# Fitting a minibinder to a greasy sheet with a charged rim

The target, pyridoxine 5'-phosphate oxidase from Corynebacterium, posed a mixed chemical problem. Its site combined valines and aromatic rings on β-strands with arginines, acids and polar loops, so a binder had to cover nonpolar surface without stranding nearby charges. All structures and outcomes described here were computed, not measured.

Target sequence: MTLATVGEDGYPRTRTVNVNGVRDDGGVLFHTDARSRKVRDIDAGGKASLTVLTTDSSRQVTVIGDVARADEETERTVYAGQPRYLQLLAWLNDRGLAQEDRTERRRRWAQFDRDNPDLAEQDPPSTWAVFAVVPREYLFWEGDDEGPSRRVRYTRTSDGWETEILPG

Starting binder: SSSEDPAAYLVLLNLRVELALNASSREELRAYARRIRRDIRRMERRYRGNPEVMADVARFKRYVRERLRGV

A model of the two together, with the target as the first chain:
């Protein structure tokens, strides 16, 4: 899924993130490393856009809104639900280890894996961050092989949502 | 807590279908599928007097049946 942020320089930047859930308030959760540029952009501007193209390519959902770090309980829950590879990566994806050659990186990976059999039950590293994009706008696209597709924009208002139909 | 617009809520349910398709296990996939179907039934009960909403829900139900076939 693609996350767009805007830095202090005013330029948009995109990258792939994993969506971890959708809250009852519509907040869309993703995890990232707290040291990343996307977190600096969020801290500066507090706005993001997230686009999901469905795996069958039949639909696209864009969420635009305010973004904030989730609470510590949410961060623990999301971390504990990750595959073991991503839990290991949360601890080992650092600049120092990245400078080592492949043999050393694999050796330190294997050693850490052996030393931490209960990693899912531990607190995540301090660099593990979960953010929520709280929707002010949705853009929904549905493909049509037999005719022109169209988009629907939903914009939050004080009493609900305003709907606008757009060409595809 | 609360999106009051049923059409905006259906958009969020599309994200939940994608989360289900990326589940780590068959049990997790089934749990997502049960939750999605429960949410659909809740929408049907809440909006049964609104033909436009019910038509959108029916289309989404067909989508869920296709994407979560055998689940």
């Amino acid at each position: 899924m693609t996350l767009a942020t805007v830095g202090e320089d005013g330029y948009p930047r995109t990258r792939t993130v994993n969506v971890n859930g959708v809250r009852d308030d519509g907040g869309v959760l993703f995890h990232t490393d707290a040291r990343s540029r996307k977190v600096r952009d969020i801290d500066a501007g507090g706005k993001a856009s997230l686009t999901v193209l469905t795996t069958d390519s039949s639909r696209q959902v864009t969420v635009i809104g305010d973004v904030a770090r989730a609470d510590e309980e949410t961060e623990r829950t999301v971390y504990a639900g990750q595959p073991r590879y991503l839990q290991l990566l949360a601890w080992l994806n650092d600049r120092g280890l990245a400078q080592e050659d492949r043999t050393e990186r694999r050796r330190r990976w294997a050693q850490f894996d052996r030393d931490n059999p209960d990693l899912a039950e531990q607190d995540p590293p301090s660099t593990w961050a979960v953010f929520a994009v709280v929707p002010r706008e949705y853009l929904f696209w549905e493909g049509d092989d037999e005719g022109p597709s169209r988009r629907v924009r939903y914009t939050r208002t004080s009493d609900g949502w305003e709907t606008e139909i757009l060409p595809g | 807590s609360s999106s009051e617009d049923p059409a905006a809520y259906l958009v969020l349910l599309n994200l939940r279908v994608e989360l289900a398709l990326n589940a780590s296990s068959r049990e997790e996939l089934r749990a997502y599928a049960r939750r999605i179907r429960r949410d659909i039934r809740r929408m049907e009960r809440r909006y049964r007097g609104n033909p436009e909403v019910m038509a959108d829900v029916a289309r989404f139900k067909r989508y869920v049946r296709e994407r979560l076939r055998g689940v």

The 71-residue binder laid its first helix across the strands, while its third reached the target's Asp56, Arg59 and Glu142. Each trial mutated the incumbent, the best design so far, and only a variant that surpassed it was carried forward. Mutations always refer to the binder.

## Trial 1: S3D and N22F

Binder Ser3, in the N-terminal loop, grazed target Trp161; Asn22, in helix 1, had no steady partner. The pair was predicted to impair binding. No reliable pose emerged, and the old contacts did not explain why.

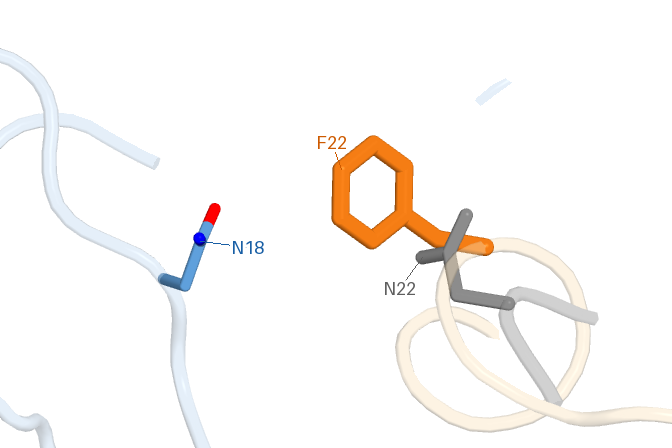
N22F overlaid on the earlier pose near target Asn18, with the old side chain gray, the new one orange and the target blue. Here and below, any dashes link polar atoms that lie close in one sampled model; the text follows the consensus of the predictions, so the two can differ.

## Trial 2: L15W

Leu15, in helix 1, rested on target Val22, Val52 and Val61. Tryptophan was computed to be strongly unfavorable. The binder could not be placed with confidence, suggesting that the indole was too bulky for this valine patch.

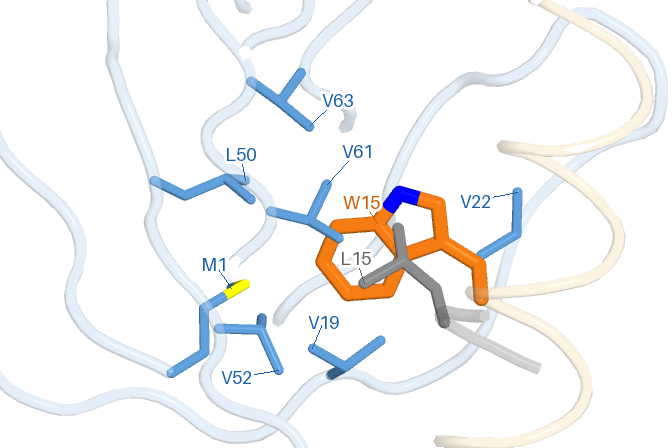
L15W among target Val19, Val22, Val52 and Val61.

## Trial 3: S1A

The binder's terminal Ser1 brushed target Asp24 and Asp25. Predicted binding was essentially unchanged, and the incumbent stayed. Alanine still skimmed Asp24, so the hydroxyl probably contributed little.

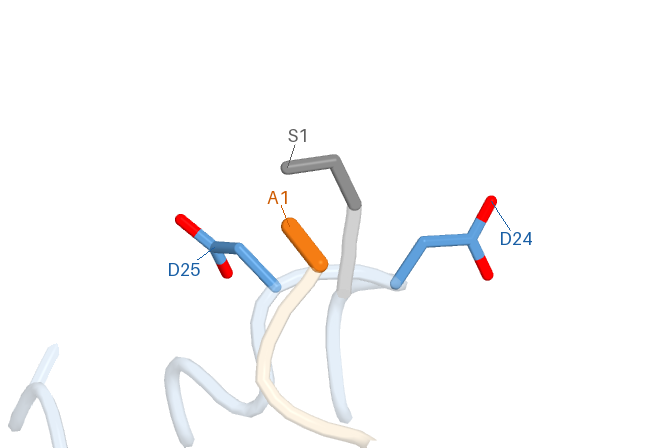
S1A beside target Asp24 and Asp25.

## Trial 4: L12R, N14Q and E18D

In helix 1, Leu12 lay against target Val22, Gly26 and Tyr138, and Asn14 hydrogen-bonded to target Arg59. Glu18 touched target Thr54 and bonded to the Thr55 backbone. The modelled interface improved, making this variant the incumbent.

Arg12 donated hydrogen bonds to the target backbone at Val22 and Arg23 and formed a salt bridge with Asp24. Gln14 kept the bond to target Arg59 and added packing there and on Thr54, while Asp18 engaged both backbone and side chain of Thr55. The pose shifted: binder Asp5 gained hydrogen bonds to target Tyr138 and Trp161, while Ala8, Val11 and Leu15 lost some packing. Better polar pairing probably outweighed those losses, though no single mutation could be credited.

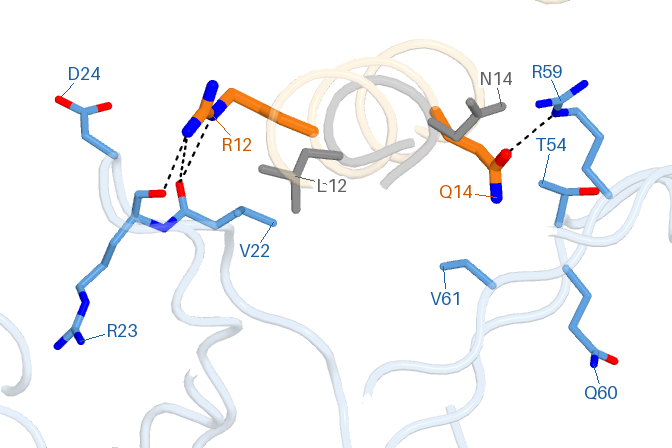
L12R and N14Q with target Val22, Arg23, Asp24, Thr54 and Arg59.

## Trial 5: N22F

Binder Asn22 now lightly touched target Thr55. Phenylalanine alone was expected to reduce affinity sharply. As in trial 1, no dependable pose resulted; a large nonpolar ring may have suited this polar edge poorly.

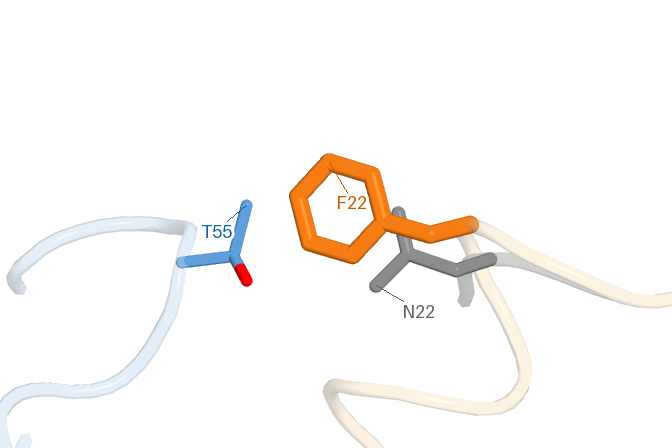
N22F overlaid on the earlier pose beside target Thr55.

## Trial 6: P6V and R59K

Pro6, early in helix 1, packed against target Tyr154. Binder Arg59, in helix 3, paired with target Glu142 and lay against Arg150 despite their like charges. Together the mutations were predicted to impair binding severely, leaving the pose uncertain. Losing either proline's rigid ring or arginine's flat guanidinium could have been responsible.

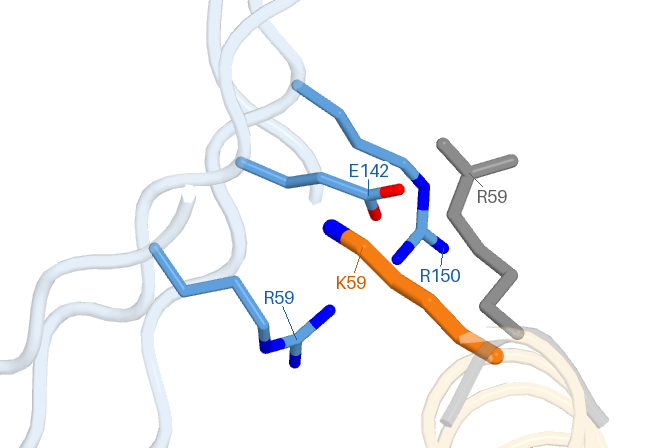
R59K overlaid on the earlier pose with target Arg59, Glu142 and Arg150.

## Trial 7: A7E

Ala7, in helix 1, nestled among target Tyr138, Phe140 and Tyr154. With glutamate, the modelled interface deteriorated greatly and no convincing pose remained. A space suited to a methyl group probably offered a carboxylate neither room nor water.

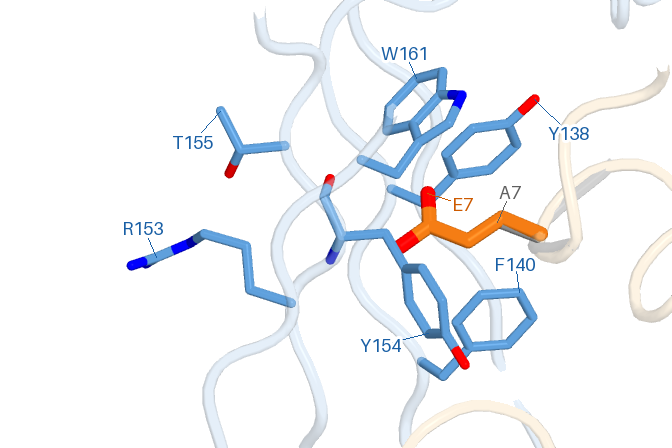
A7E overlaid on the earlier pose among target Tyr138, Phe140, Tyr154 and Trp161.

## Trial 8: Q14D and F60E

Binder Gln14 contacted target Thr54 and hydrogen-bonded to Arg59, which Phe60 in helix 3 only grazed. The combination was computed to be unfavorable. Both acids formed salt bridges with target Arg59, but the Thr54 contact vanished, as did the links from binder Asp5, Arg12 and Tyr63 to target Trp161, Asp24 and Asp56, respectively, in their hydrogen-bonded or salt-bridged form. Two acids sharing one arginine apparently did not repay those losses.

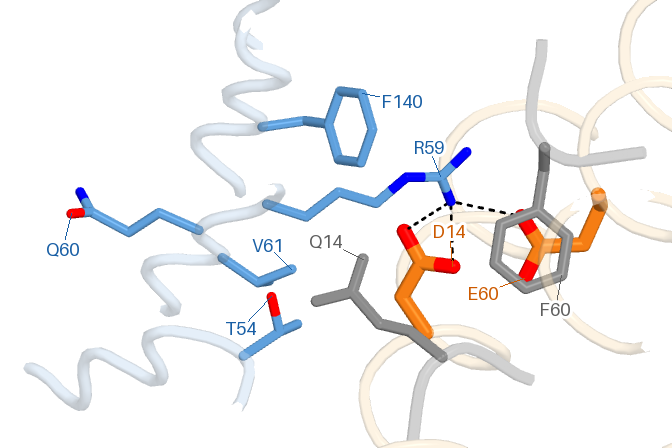
Q14D and F60E around target Thr54 and Arg59.

## Trial 9: L21R

Leu21, in helix 1, made no lasting target contact. Arginine was expected to reduce affinity. It bridged to target Asp56, but binder Tyr63 lost its hydrogen bond to that acid and Arg67 its packing there. The newcomer may simply have competed with existing partners.

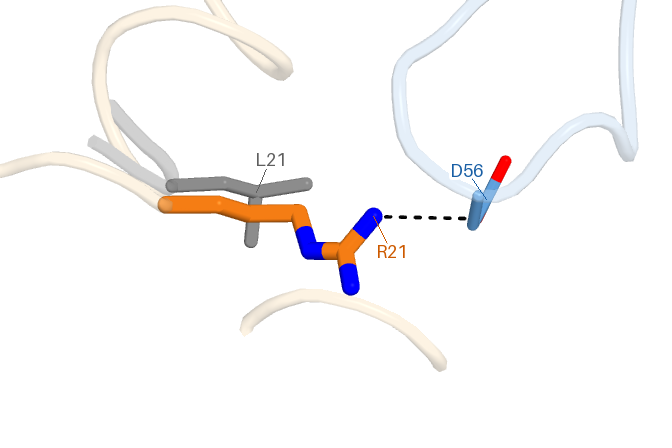
L21R beside target Asp56.

## Trial 10: R12F, Q14Y and Y63W

Binder Arg12 held the target's Val22–Asp24 stretch, Gln14 met Thr54 and Arg59, and Tyr63 in helix 3 contacted target Asp56 and Arg59. These mutations were computed to be highly unfavorable. No trustworthy pose was found. Added bulk and lost hydrogen bonds were plausible causes, but could not be separated.

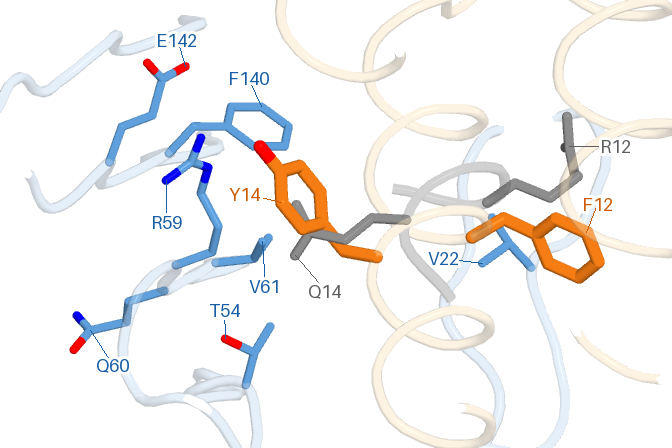
Q14Y and R12F with target Val22, Thr54, Arg59 and Phe140.

## Trial 11: P6R

Binder Pro6 sat against target Tyr154. Arginine was predicted to impair binding greatly, and the placement was unreliable. Together with trial 6, this suggested that proline's compact ring mattered, whether for aromatic packing or for starting the helix.

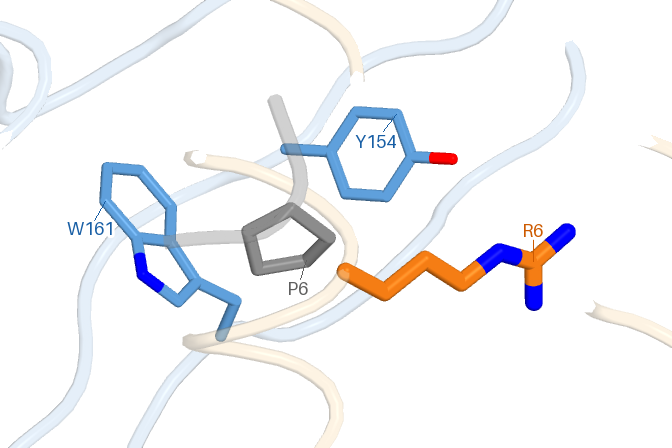
P6R near target Tyr154 and Trp161.

## Trial 12: E4R and F60M

Glu4, in the binder's N-terminal loop, lay close to the like-charged target Asp24, while Phe60 skimmed target Arg59. The pair was expected to enhance affinity and was carried forward. Arg4 found no steady partner and Met60 remained marginal, but binder Pro6 gained packing on target Trp161, and Leu10 on Tyr154. Relief of charge repulsion was a plausible cause, although neither mutation was tested alone.

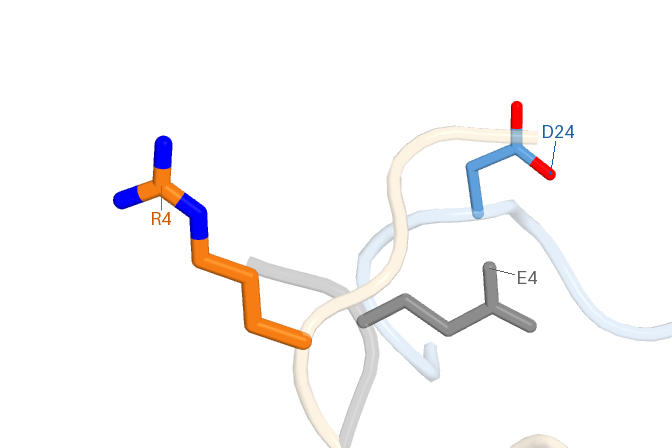
E4R near target Asp24.

## Trial 13: E66R

Glu66, in helix 3, had no stable partner on the target. Arginine was predicted to improve binding, and the variant became the incumbent. Arg66 formed a salt bridge with target Asp56 and a hydrogen bond with Ser58. Binder Tyr63 and Arg67 gained contacts with target Thr54 and Thr55, respectively, while Leu10, Asp18 and Asn22 lost some. Swapping an acid for a base probably suited this acidic loop.

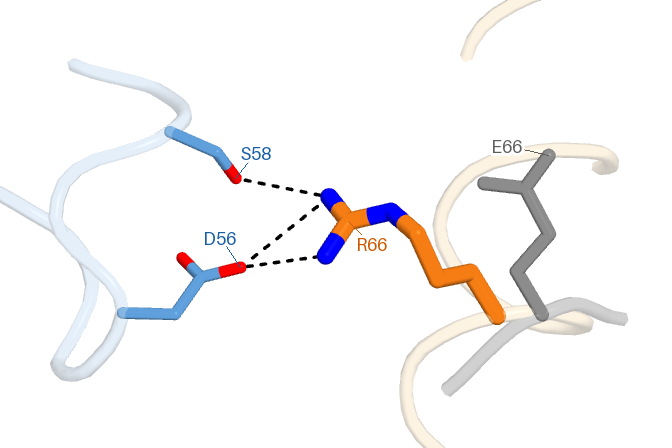
E66R with target Asp56 and Ser58.

## Trial 14: S2L, A7E and V11P

Binder Ser2 brushed target Asp24, Ala7 sat in the aromatic cluster, and Val11 in helix 1 packed on target Val61, Tyr138 and Phe140. The modelled interface deteriorated markedly. In a different pose, Leu2 and Glu7 only grazed target Trp161, and Pro11 touched the aromatics but not Val61. Glutamate had already been poorly tolerated, and proline may also have distorted the helix.

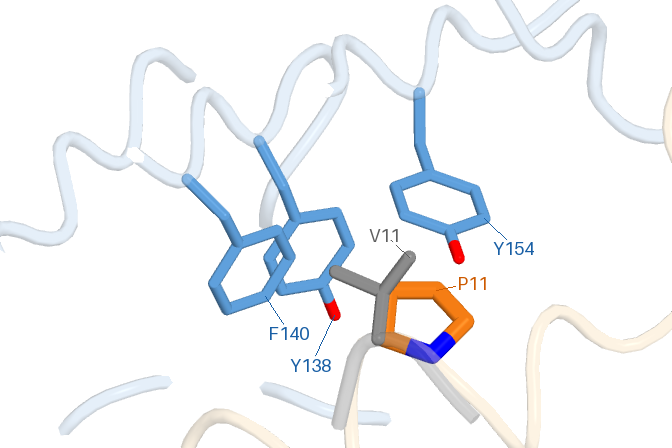
V11P with target Tyr138, Phe140 and Tyr154, the old binder overlaid on the new pose.

## Trial 15: S2L and D56E

Binder Ser2 lay lightly against target Asp24. Binder Asp56, in helix 3, bridged to target Arg150 and both hydrogen-bonded to and packed on Tyr154. The change was computed to be unfavorable. Leu2 remained peripheral; Glu56 kept the salt bridge but traded Tyr154 for Val152. The extra methylene may have carried the carboxylate past its hydrogen-bond partner.

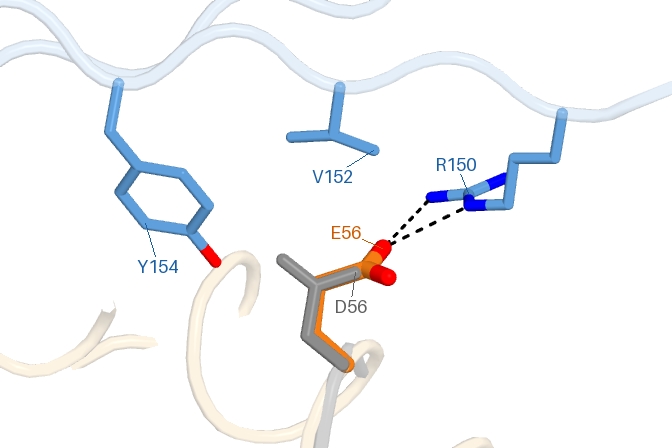
D56E with target Arg150, Val152 and Tyr154.

## Trial 16: V11P

Binder Val11 rested on target Val61, Tyr138 and Phe140. Proline alone was expected to reduce affinity greatly. The pose changed, with Pro11 exchanging Val61 for Tyr154. Lacking an amide hydrogen, proline probably disrupted the helix at the heart of the interface.

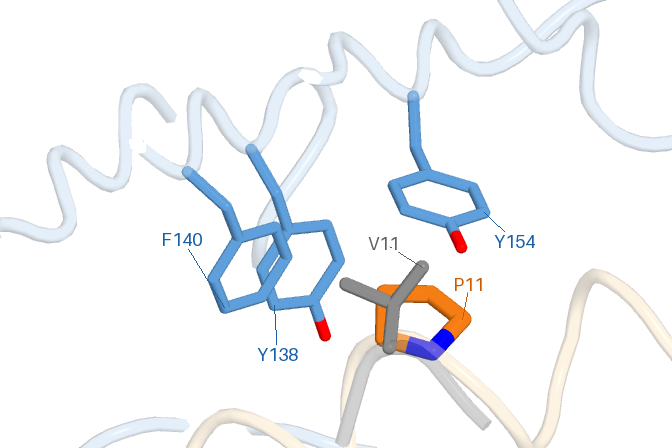
V11P against target Tyr138, Phe140 and Tyr154, the old binder overlaid on the new pose.

## Trial 17: S2L, L21R and Y32R

Binder Ser2 grazed target Asp24; neither Leu21 nor Tyr32, in helix 2, had a steady partner. The combination was computed to be about neutral and was not kept. Leu2 packed on Asp24 and made a backbone hydrogen bond to it, while binder Arg12 lost its bond to target Arg23, so gains and losses perhaps cancelled. Neither new arginine engaged the target; unlike in trial 9, Arg21 left target Asp56 alone.

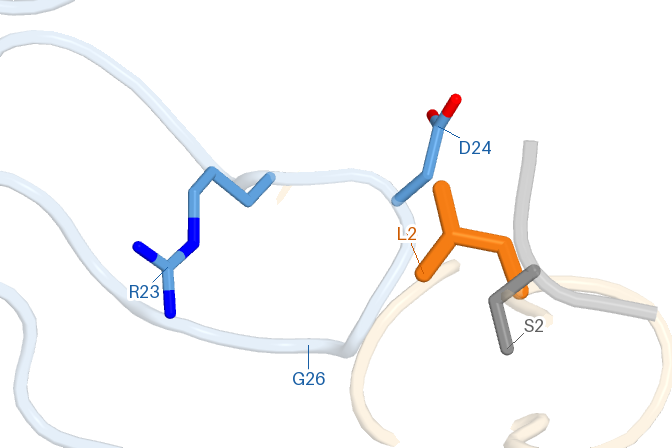
S2L beside target Arg23, Asp24 and Gly26.

## Trial 18: S2L and V11P

Binder Ser2 again bordered target Asp24, and Val11 covered Val61, Tyr138 and Phe140. The pair was predicted to impair binding severely. Leu2 made no lasting contact, and Pro11 met the aromatics in an altered pose. Trial 16 indicated that proline was enough to explain this.

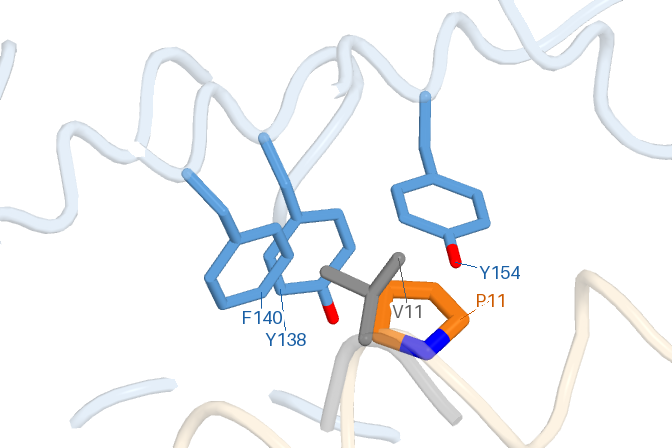
V11P near target Tyr138, Phe140 and Tyr154, the old binder overlaid on the new pose.

## The final design

The best design came from trial 13 and carried E4R, L12R, N14Q, E18D, F60M and E66R. Its interface was modelled with confidence, and its predicted binding was far better than the starting binder's.

Final binder: SSSRDPAAYLVRLQLRVDLALNASSREELRAYARRIRRDIRRMERRYRGNPEVMADVARMKRYVRRRLRGV

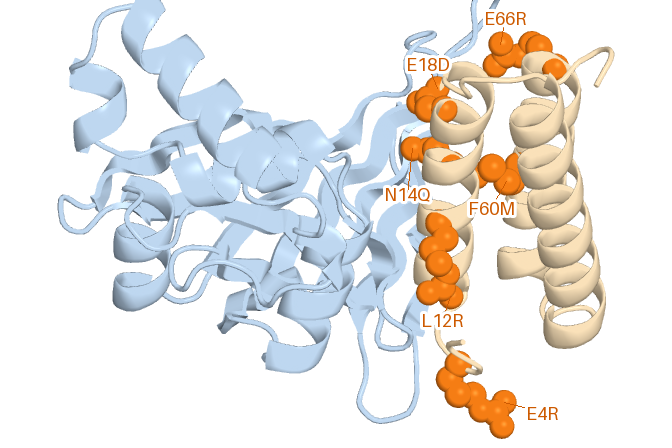
The final complex, with the target pale blue, the binder pale orange and mutated side chains as orange spheres.

## What the target wants

The predictions favored compact nonpolar residues on an unbroken first helix: binder Pro6, Ala7 and Val11, supported by Leu10, against target Val61, Tyr138, Phe140, Tyr154 and Trp161, with Asp5 hydrogen-bonding to Tyr138.

At the rim they favored polar groups of suitable reach. Binder Arg12 bonded to the target's Val22–Arg23 backbone, Gln14 to Arg59 and Asp18 to Thr55, a set tested only together. In helix 3, binder Asp56 met target Arg150 and Tyr154, binder Arg59 met Glu142, and Tyr63 packed on target Thr54 and Arg59. Arg66 and Arg67 complemented target Asp56.

They disfavored charge at binder positions 6 and 7, proline at 11, and large aromatics at 15 and 22. New salt bridges were no guarantee of a predicted gain, particularly when established contacts were lost in exchange.